# Side-chain swaps in an antibody Fv against a heavy-metal-associated domain

The target is a heavy-metal-associated domain-containing protein from Acidithiobacillus.

Target sequence (residues cited without a prefix): MVHAASATSIFKVPSMSCGDKACETAIYIALHRMPGVEHIRIDDMKRTVTVTYDSKKMSAPVLLRTFQRIGYPASLVHG

Starting Fv (heavy chain H: and light chain L:, each numbered sequentially): VH: EVQLVESGGGLVQPGGSLRLSCAASGFTFKKSSMSWVRQAPGKGPEWVANIYHHNGLTHYVDSVKGRFTISRDNAKNSLYLQMNSLRAEDTAVYYCARINAIYGTFDYWGQGTLVTVSS VL: DIQMTQSPSSLSASVGDRVTVTCRASEFIIDNLNWYQQKPGKAPKVLIYAADKLQSGVPSRFSGSGSGTDFTLTISSLQPEDFATYYCQQSLGLSWTFGQGTKLEIK

Backbone model:
Amino acid sequence: MVHAASATSIFKVPSMSCGDKACETAIYIALHRMPGVEHIRIDDMKRTVTVTYDSKKMSAPVLLRTFQRIGYPASLVHG
Amino acid sequence: EVQLVESGGGLVQPGGSLRLSCAASGFTFKKSSMSWVRQAPGKGPEWVANIYHHNGLTHYVDSVKGRFTISRDNAKNSLYLQMNSLRAEDTAVYYCARINAIYGTFDYWGQGTLVTVSS
Amino acid sequence: DIQMTQSPSSLSASVGDRVTVTCRASEFIIDNLNWYQQKPGKAPKVLIYAADKLQSGVPSRFSGSGSGTDFTLTISSLQPEDFATYYCQQSLGLSWTFGQGTKLEIK
Repeated sequence: MVHAASATSIFKVPSMSCGDKACETAIYIALHRMPGVEHIRIDDMKRTVTVTYDSKKMSAPVLLRTFQRIGYPASLVHG
Repeated sequence: EVQLVESGGGLVQPGGSLRLSCAASGFTFKKSSMSWVRQAPGKGPEWVANIYHHNGLTHYVDSVKGRFTISRDNAKNSLYLQMNSLRAEDTAVYYCARINAIYGTFDYWGQGTLVTVSS
Repeated sequence: DIQMTQSPSSLSASVGDRVTVTCRASEFIIDNLNWYQQKPGKAPKVLIYAADKLQSGVPSRFSGSGSGTDFTLTISSLQPEDFATYYCQQSLGLSWTFGQGTKLEIK
């Protein structure tokens, strides 16, 4: 199902590996609670986080600021 | 019971240095990210610095960058703030705080230690 | 930096009153807004996080509402222990900024 306002951004998160799932869980919770976030895919091997969101409610710049807030600096790779 | 006890405040001349300490108890310190927050007389609080537990990343408010250093010693359950090149505008009560980075809250605070920068 | 402006700066109220305090952000912060209570000589204490979520141990007479740029803290029936200064704080990014405070005094 394609949502007309949906957007997808891919973020590189070099520091997200921490030996257990605590880092991945923290990232997931912080992003998932944000309004407009629809889907989150975390790839620990590639150290990427893919976020699908309603572009009327959320944006890549806000997502980047959220990564910084939780202590996992990120850069936008795509979208 | 979570306790955060700050120490090391006092009177210092402009250009001087001071080191603040915060002793933590009642929670797993090494798994908690920590902060210093200051409050000048008659003003609202101002975030100063964060240190994240998982990677040791630090961030500072622009007005203190290059002058203040936040650090921690997990073996001693202690948080520190080294303050150099102090200015009159750094005068404040300095609070040690535990943060919840998911929501960006300061969910536990100490009682603070007063730093006065005056000639 | 995101500026946070509180209104009013102070107000007087009686026990039992319904009290509202407002907070406006200089840019869209979604729900990244927290409320704190500070009594004289004490550190602030978090009341509300994520605009409308009540912190554990905080009485249910406290509530928060709003999103985007305009936020409200409400005390439904003021109690003697509620006379304090209230601060809002945004947490959108790294630079977490507070409002200037609203002082609530007994009438």

All structures and binding effects here are computed, and only experiments could confirm them.

## Trial 1: L:L94F

Swapping L:L94F in CDR-L3 is predicted to tighten binding relative to the starting design. Both leucine and phenylalanine rest against Q68, on a target helix. The ring may cover the glutamine more fully, although no new partner appears to explain the gain. This variant becomes the template, the design on which further swaps are made.

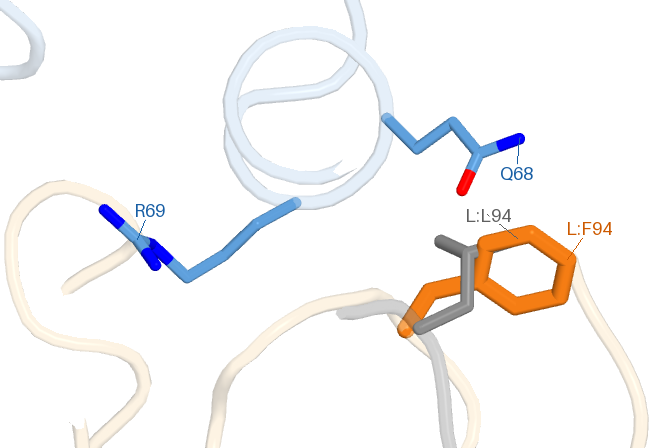
L:L94F beside Q68 and R69, with the old side chain gray, the new one orange and target residues blue. Only one of the repeated predictions is pictured each time, with dashes for its possible hydrogen bonds; the discussion ignores those that don't recur across predictions.

## Trial 2: L:I30N

With L:I30N in CDR-L1, predicted affinity falls sharply. The isoleucine lies against P35, M58 and V62, a nonpolar patch formed by target loops and a helix. The asparagine variant has no reliable docked structure, so any cost of placing an amide on that patch can only be inferred. The template is unchanged.

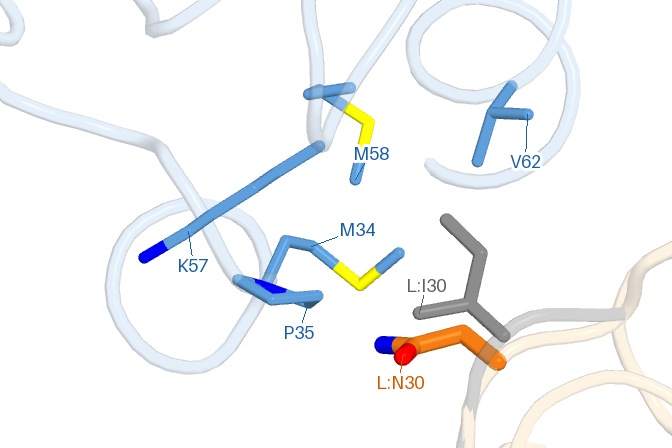
L:I30N with M34, P35, K57, M58 and V62.

## Trial 3: L:I30N and L:L92S

Pairing L:I30N with L:L92S in CDR-L3 gives a design that is superior by the score. L:N30 hydrogen-bonds to the backbone of P35 and K57 while still touching M58. L:S92 adds a hydrogen bond to R65, against which leucine only packs. Nearby, L:F28 gains contact with K57 and V62, and a backbone hydrogen bond to R65.

Only the serine separates this variant from the previous one, so it is what makes the asparagine acceptable. Perhaps its smaller size lets CDR-L1 settle against the target. Both swaps enter the template.

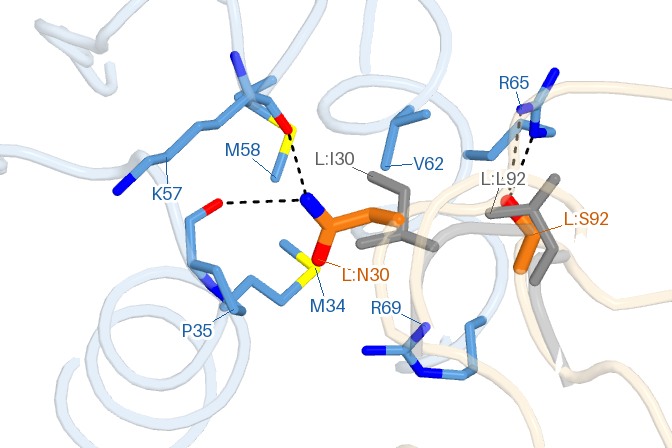
L:I30N and L:L92S among P35, K57, M58, V62, R65 and R69.

## Trial 4: L:W96E

The CDR-L3 swap L:W96E is computed to be strongly unfavorable. Tryptophan packs against R69, and no dependable pose emerges with glutamate. Although a carboxylate could in principle pair with arginine, this site seems to prefer an aromatic face, which can support both the aliphatic stem and the charged tip. The swap is dropped.

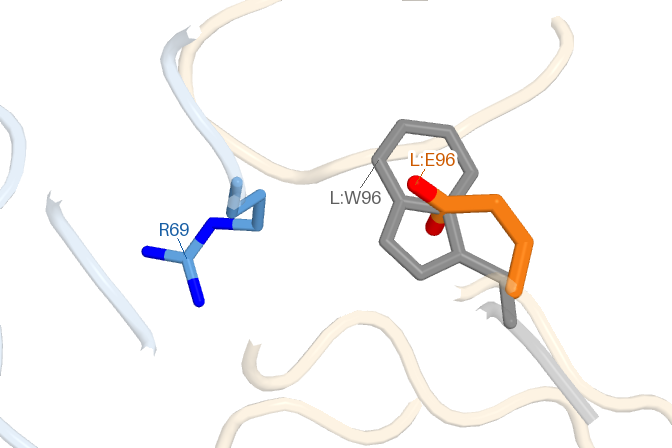
L:W96E near R69, with the variant superimposed on the template's pose.

## Trial 5: H:Y103H

The H:Y103H variant, altered in CDR-H3, is expected to be a much weaker binder. Tyrosine lies against R33 on a target helix, whereas the histidine variant cannot be placed with confidence. A smaller, more polar ring plausibly makes a poorer surface for arginine. Tyrosine stays.

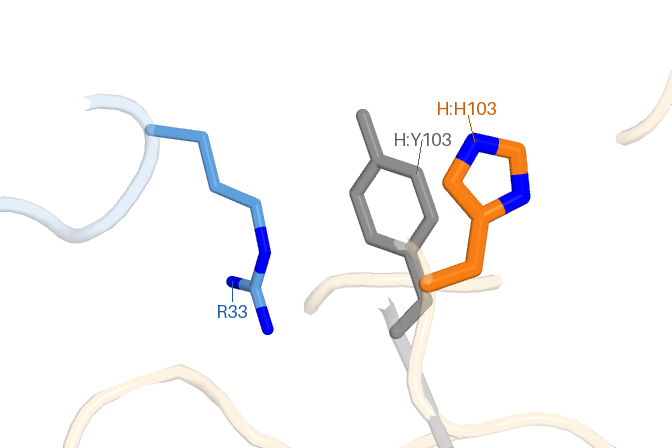
H:Y103H near R33, overlaid on the template's pose.

## Trial 6: L:D31F

Predicted affinity drops steeply with L:D31F in CDR-L1. Aspartate forms a salt bridge with R33 and touches P35. Phenylalanine removes the charge and adds bulk, and either change could explain why the model finds no trustworthy pose. The template keeps its aspartate.

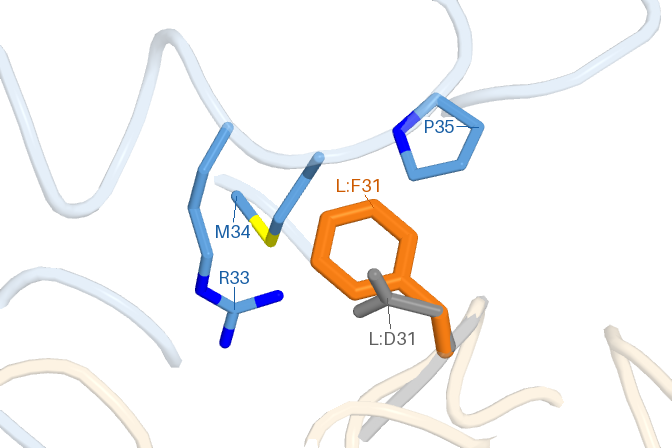
L:D31F with R33, M34 and P35, overlaid on the template's pose.

## Trial 7: H:I102R and L:F28Y

Together, H:I102R in CDR-H3 and L:F28Y in CDR-L1 are far inferior by the score. H:I102 packs on I29 and A30 and makes backbone hydrogen bonds to R33 and R69. The variant docks differently, with H:R102 against G19 and L:Y28 lacking the phenylalanine's hold on K57, V62 and R65. A new positive charge among target arginines is a plausible cause, but the swaps are not tested separately. Neither is kept.

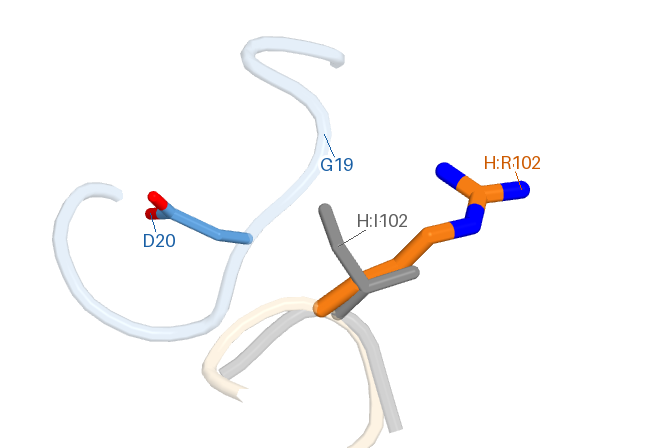
H:I102R near G19 and D20, with the template binder laid onto the new pose.

## Trial 8: L:F28L and L:N30F

A variant carrying L:F28L and L:N30F is predicted to bind more weakly. L:F30 spreads over M34, P35, M58 and V62 but cannot make the asparagine's hydrogen bonds, and L:L28 has no stable partner. Farther off, H:N55 picks up S15, while R69 loses its packing with H:Y52 and its hydrogen bond to L:N32. Fuller coverage of the nonpolar patch apparently does not offset these losses, and the template stands.

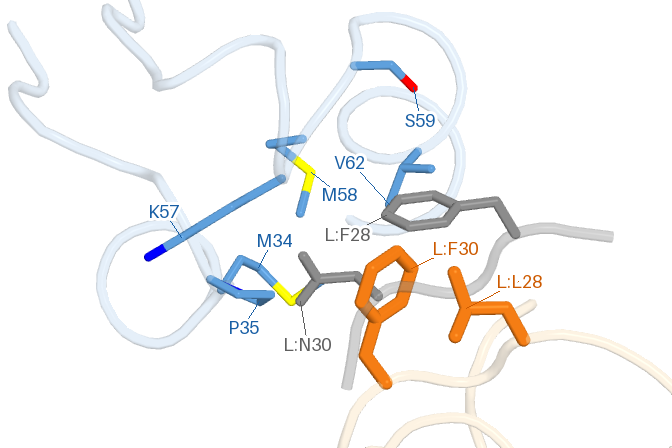
L:F28L and L:N30F with M34, P35, K57, M58, S59 and V62.

## Trial 9: L:F94Q and L:W96F

Predicted affinity rises when L:F94Q is combined with L:W96F. The partners are the same as before: position L:94 meets Q68 and position L:96 meets R69. Phenylalanine preserves an aromatic face for the arginine, and glutamine is a reasonable neighbor for another glutamine.

The contacts do not explain the gain, since H:I102 actually lets go of A30 and L:N32 of R69. Both swaps join the template, with neither credited alone.

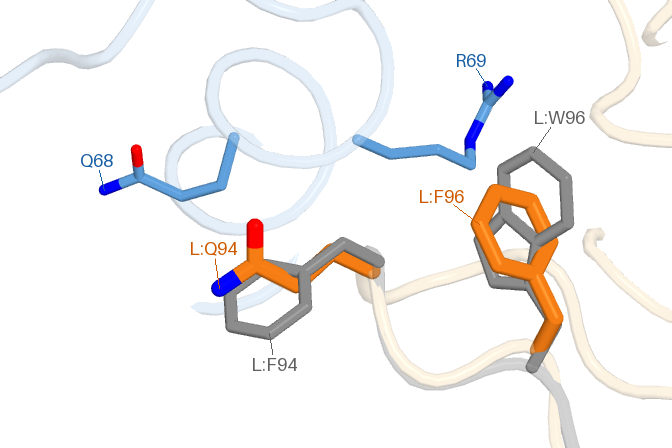
L:F94Q and L:W96F beside Q68 and R69.

## Trial 10: L:I29S and L:Q94W

Combining L:I29S in CDR-L1 with L:Q94W is computed to be highly unfavorable. Tryptophan reaches P73 as well as Q68, and L:G93 gains a backbone hydrogen bond to R69. However, R65 loses its salt bridge with L:E27 and its packing with framework residue L:I2. L:I29 only grazes V62 and R65, so it may serve mainly to brace its own loop, though the bulky tryptophan could equally be responsible. Both swaps are discarded.

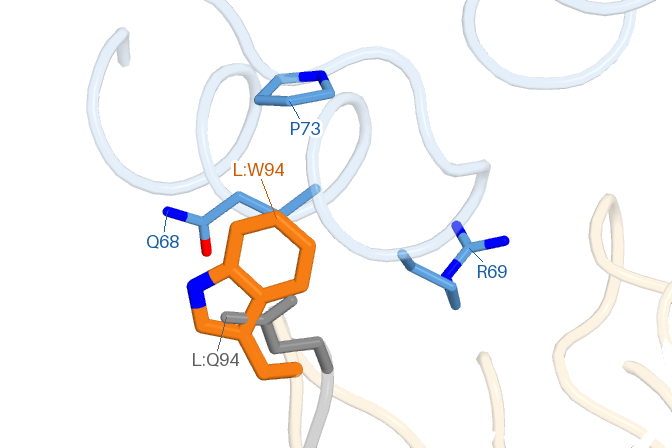
L:Q94W with Q68, R69 and P73.

## Trial 11: H:L57N and L:G93Y

The pair H:L57N, in CDR-H2, and L:G93Y, in CDR-L3, is expected to give a far weaker binder. H:L57 covers G71 and P73 in a target loop, while L:G93 just brushes R65 and R69. The variant has no reliable pose. Lost nonpolar cover and crowding at the glycine site are both possible causes, and the template remains as it is.

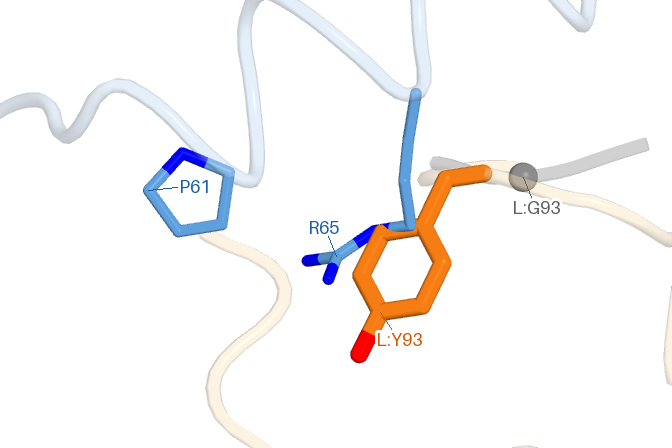
L:G93Y near P61 and R65, overlaid on the template's pose.

## Trial 12: H:Y52E and H:I102V

With H:Y52E in CDR-H2 and H:I102V, the design is predicted to bind much more weakly. H:Y52 hydrogen-bonds to the R69 backbone and lies across R69, I70 and G71, while H:I102 packs on I29 and R33. Glutamate removes the ring, and valine shortens the reach toward the helix. With no convincing pose and no single-swap comparison, their effects cannot be separated. Neither carries forward.

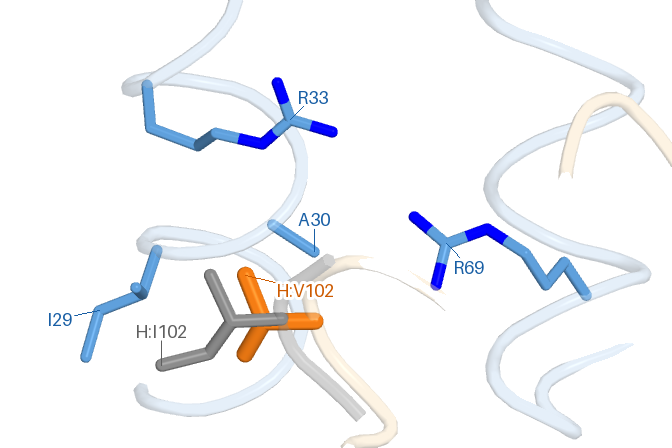
H:I102V with I29, A30, R33 and R69, overlaid on the template's pose.

## Trial 13: L:N30I and L:S92L

Restoring the starting residues through L:N30I and L:S92L is inferior by the score. Isoleucine returns to P35, M58 and V62, and leucine packs on V62 and R65. The hydrogen bonds made by asparagine and serine disappear, as does the packing of L:F28 on K57 and V62. This agrees with trial 3, now with different residues at L:94 and L:96. The polar pair stays.

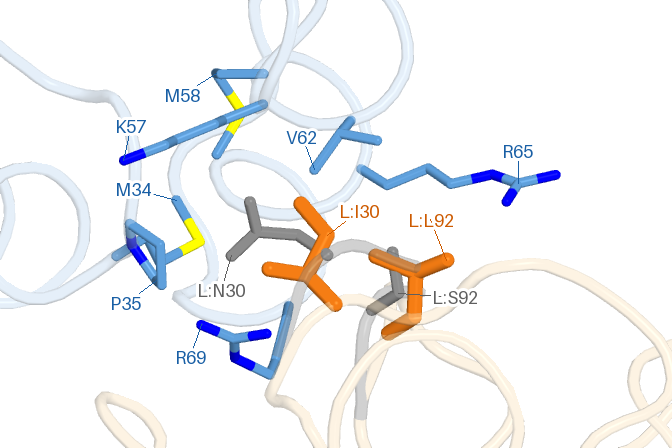
L:N30I and L:S92L among P35, K57, M58, V62, R65 and R69.

## Trial 14: L:N32E and L:S91T

Predicted affinity falls with L:N32E in CDR-L1 and L:S91T in CDR-L3. Where asparagine hydrogen-bonds to R33, glutamate forms salt bridges with R33 and R69, hydrogen-bonds to T66 and touches M34. Threonine keeps the backbone hydrogen bond to R69 and adds packing.

These richer contacts do not account for the result. The cost of stripping water from a carboxylate, or of fitting a branched residue, may outweigh them. The template is retained.

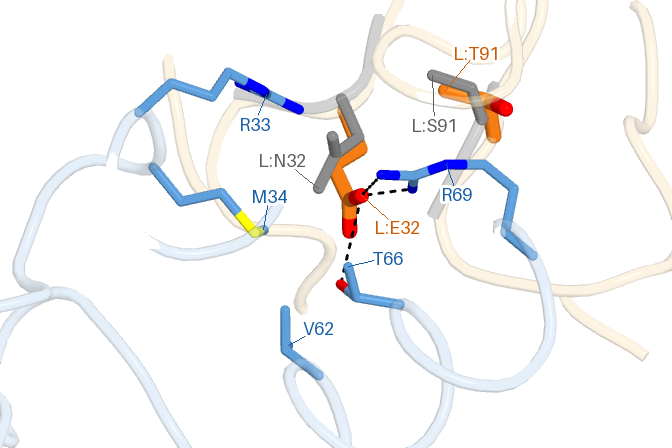
L:N32E and L:S91T with R33, M34, V62, T66 and R69.

## Trial 15: H:Y103G and L:S92R

The H:Y103G and L:S92R combination is computed to be very unfavorable. Glycine removes the ring that lies on R33, and arginine puts a long cation where serine hydrogen-bonds to R65. Either could be disruptive, and the model settles on no clear pose. Both are set aside.

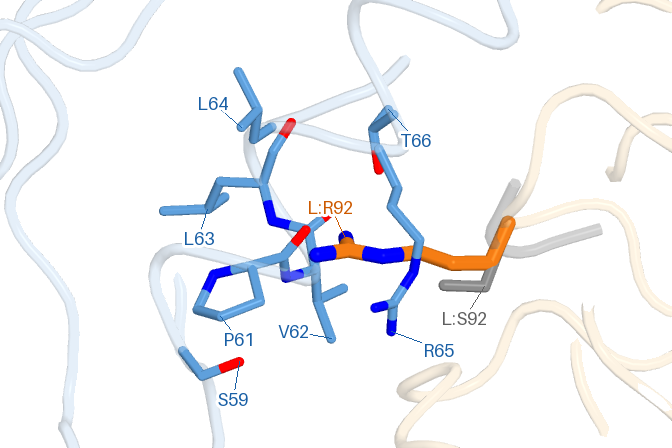
L:S92R near S59 and the stretch from P61 to T66, overlaid on the template's pose.

## Trial 16: L:S92Y

On its own, L:S92Y is expected to make a much weaker binder. The hydrogen bond to R65 gives way to packing on M34 and a backbone hydrogen bond to R69. The pose shifts, separating H:Y52 and H:A101 from R69, and H:L57 from G71. Tyrosine also has a hydroxyl, so size is the likely problem. Serine remains.

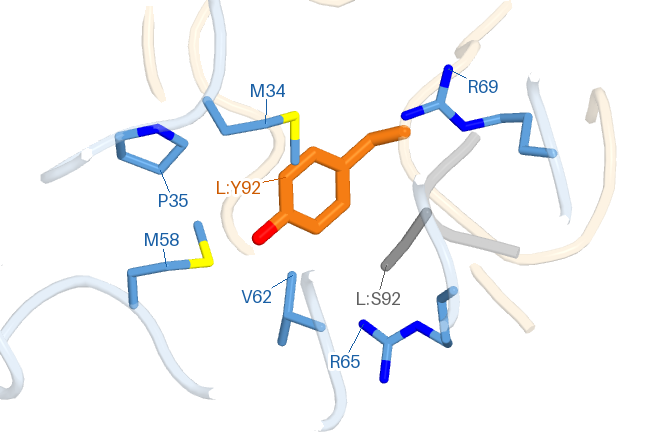
L:S92Y with M34, P35, M58, V62, R65 and R69.

## Trial 17: L:N30S

Predicted affinity is essentially unchanged by L:N30S. Serine only skims P35, K57, M58 and V62, without the asparagine's hydrogen bonds. Elsewhere, H:A101 regains I70, H:I102 trades packing on R33 for A30, and L:N32 again reaches R69. The asparagine's bonds thus appear dispensable or compensated, and the template keeps L:N30.

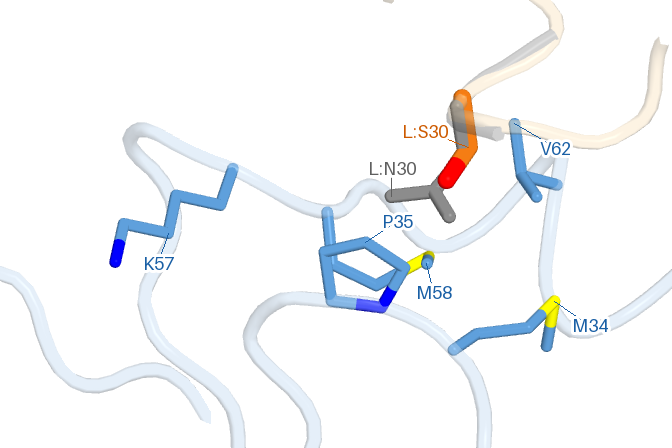
L:N30S with M34, P35, K57, M58 and V62.

## What the target asks of a binder

The best design is the template from trial 9, which differs from the start by L:I30N, L:L92S, L:L94Q and L:W96F. It is far superior to the start by the score, and its interface is modelled with confidence.

Final sequence: VH: EVQLVESGGGLVQPGGSLRLSCAASGFTFKKSSMSWVRQAPGKGPEWVANIYHHNGLTHYVDSVKGRFTISRDNAKNSLYLQMNSLRAEDTAVYYCARINAIYGTFDYWGQGTLVTVSS VL: DIQMTQSPSSLSASVGDRVTVTCRASEFINDNLNWYQQKPGKAPKVLIYAADKLQSGVPSRFSGSGSGTDFTLTISSLQPEDFATYYCQQSSGQSFTFGQGTKLEIK

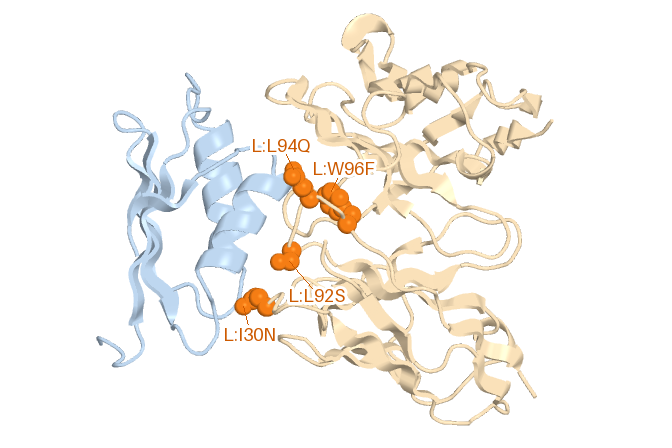
The final complex, with the target pale blue, the binder pale orange and side chains that differ from the start as orange spheres.

The predictions favor a binder organized around R33, R65 and R69. For R33, they favor tyrosine at H:103 and aspartate at L:31. For R69, they favor an aromatic ring at L:96, supported by H:Y52 and backbone hydrogen bonds from H:A101, H:I102 and L:S91. R65 is held by L:E27, L:F28 and a small polar residue at L:92.

With that serine in place, asparagine or serine suits L:30 beside P35 and M58. Glutamine or phenylalanine is accommodated at L:94 against Q68. Nonpolar H:I102 and H:L57 cover I29 and the G71–P73 loop, though they, like H:Y52 and L:F28, are changed only alongside other swaps.

The predictions disfavor bulk at L:92, loss of the charge at L:31, histidine at H:103 and glutamate in place of the ring at L:96. They also give no automatic reward for extra salt bridges or broader packing, so each swap is best judged together with its neighbors and its effect on the whole pose.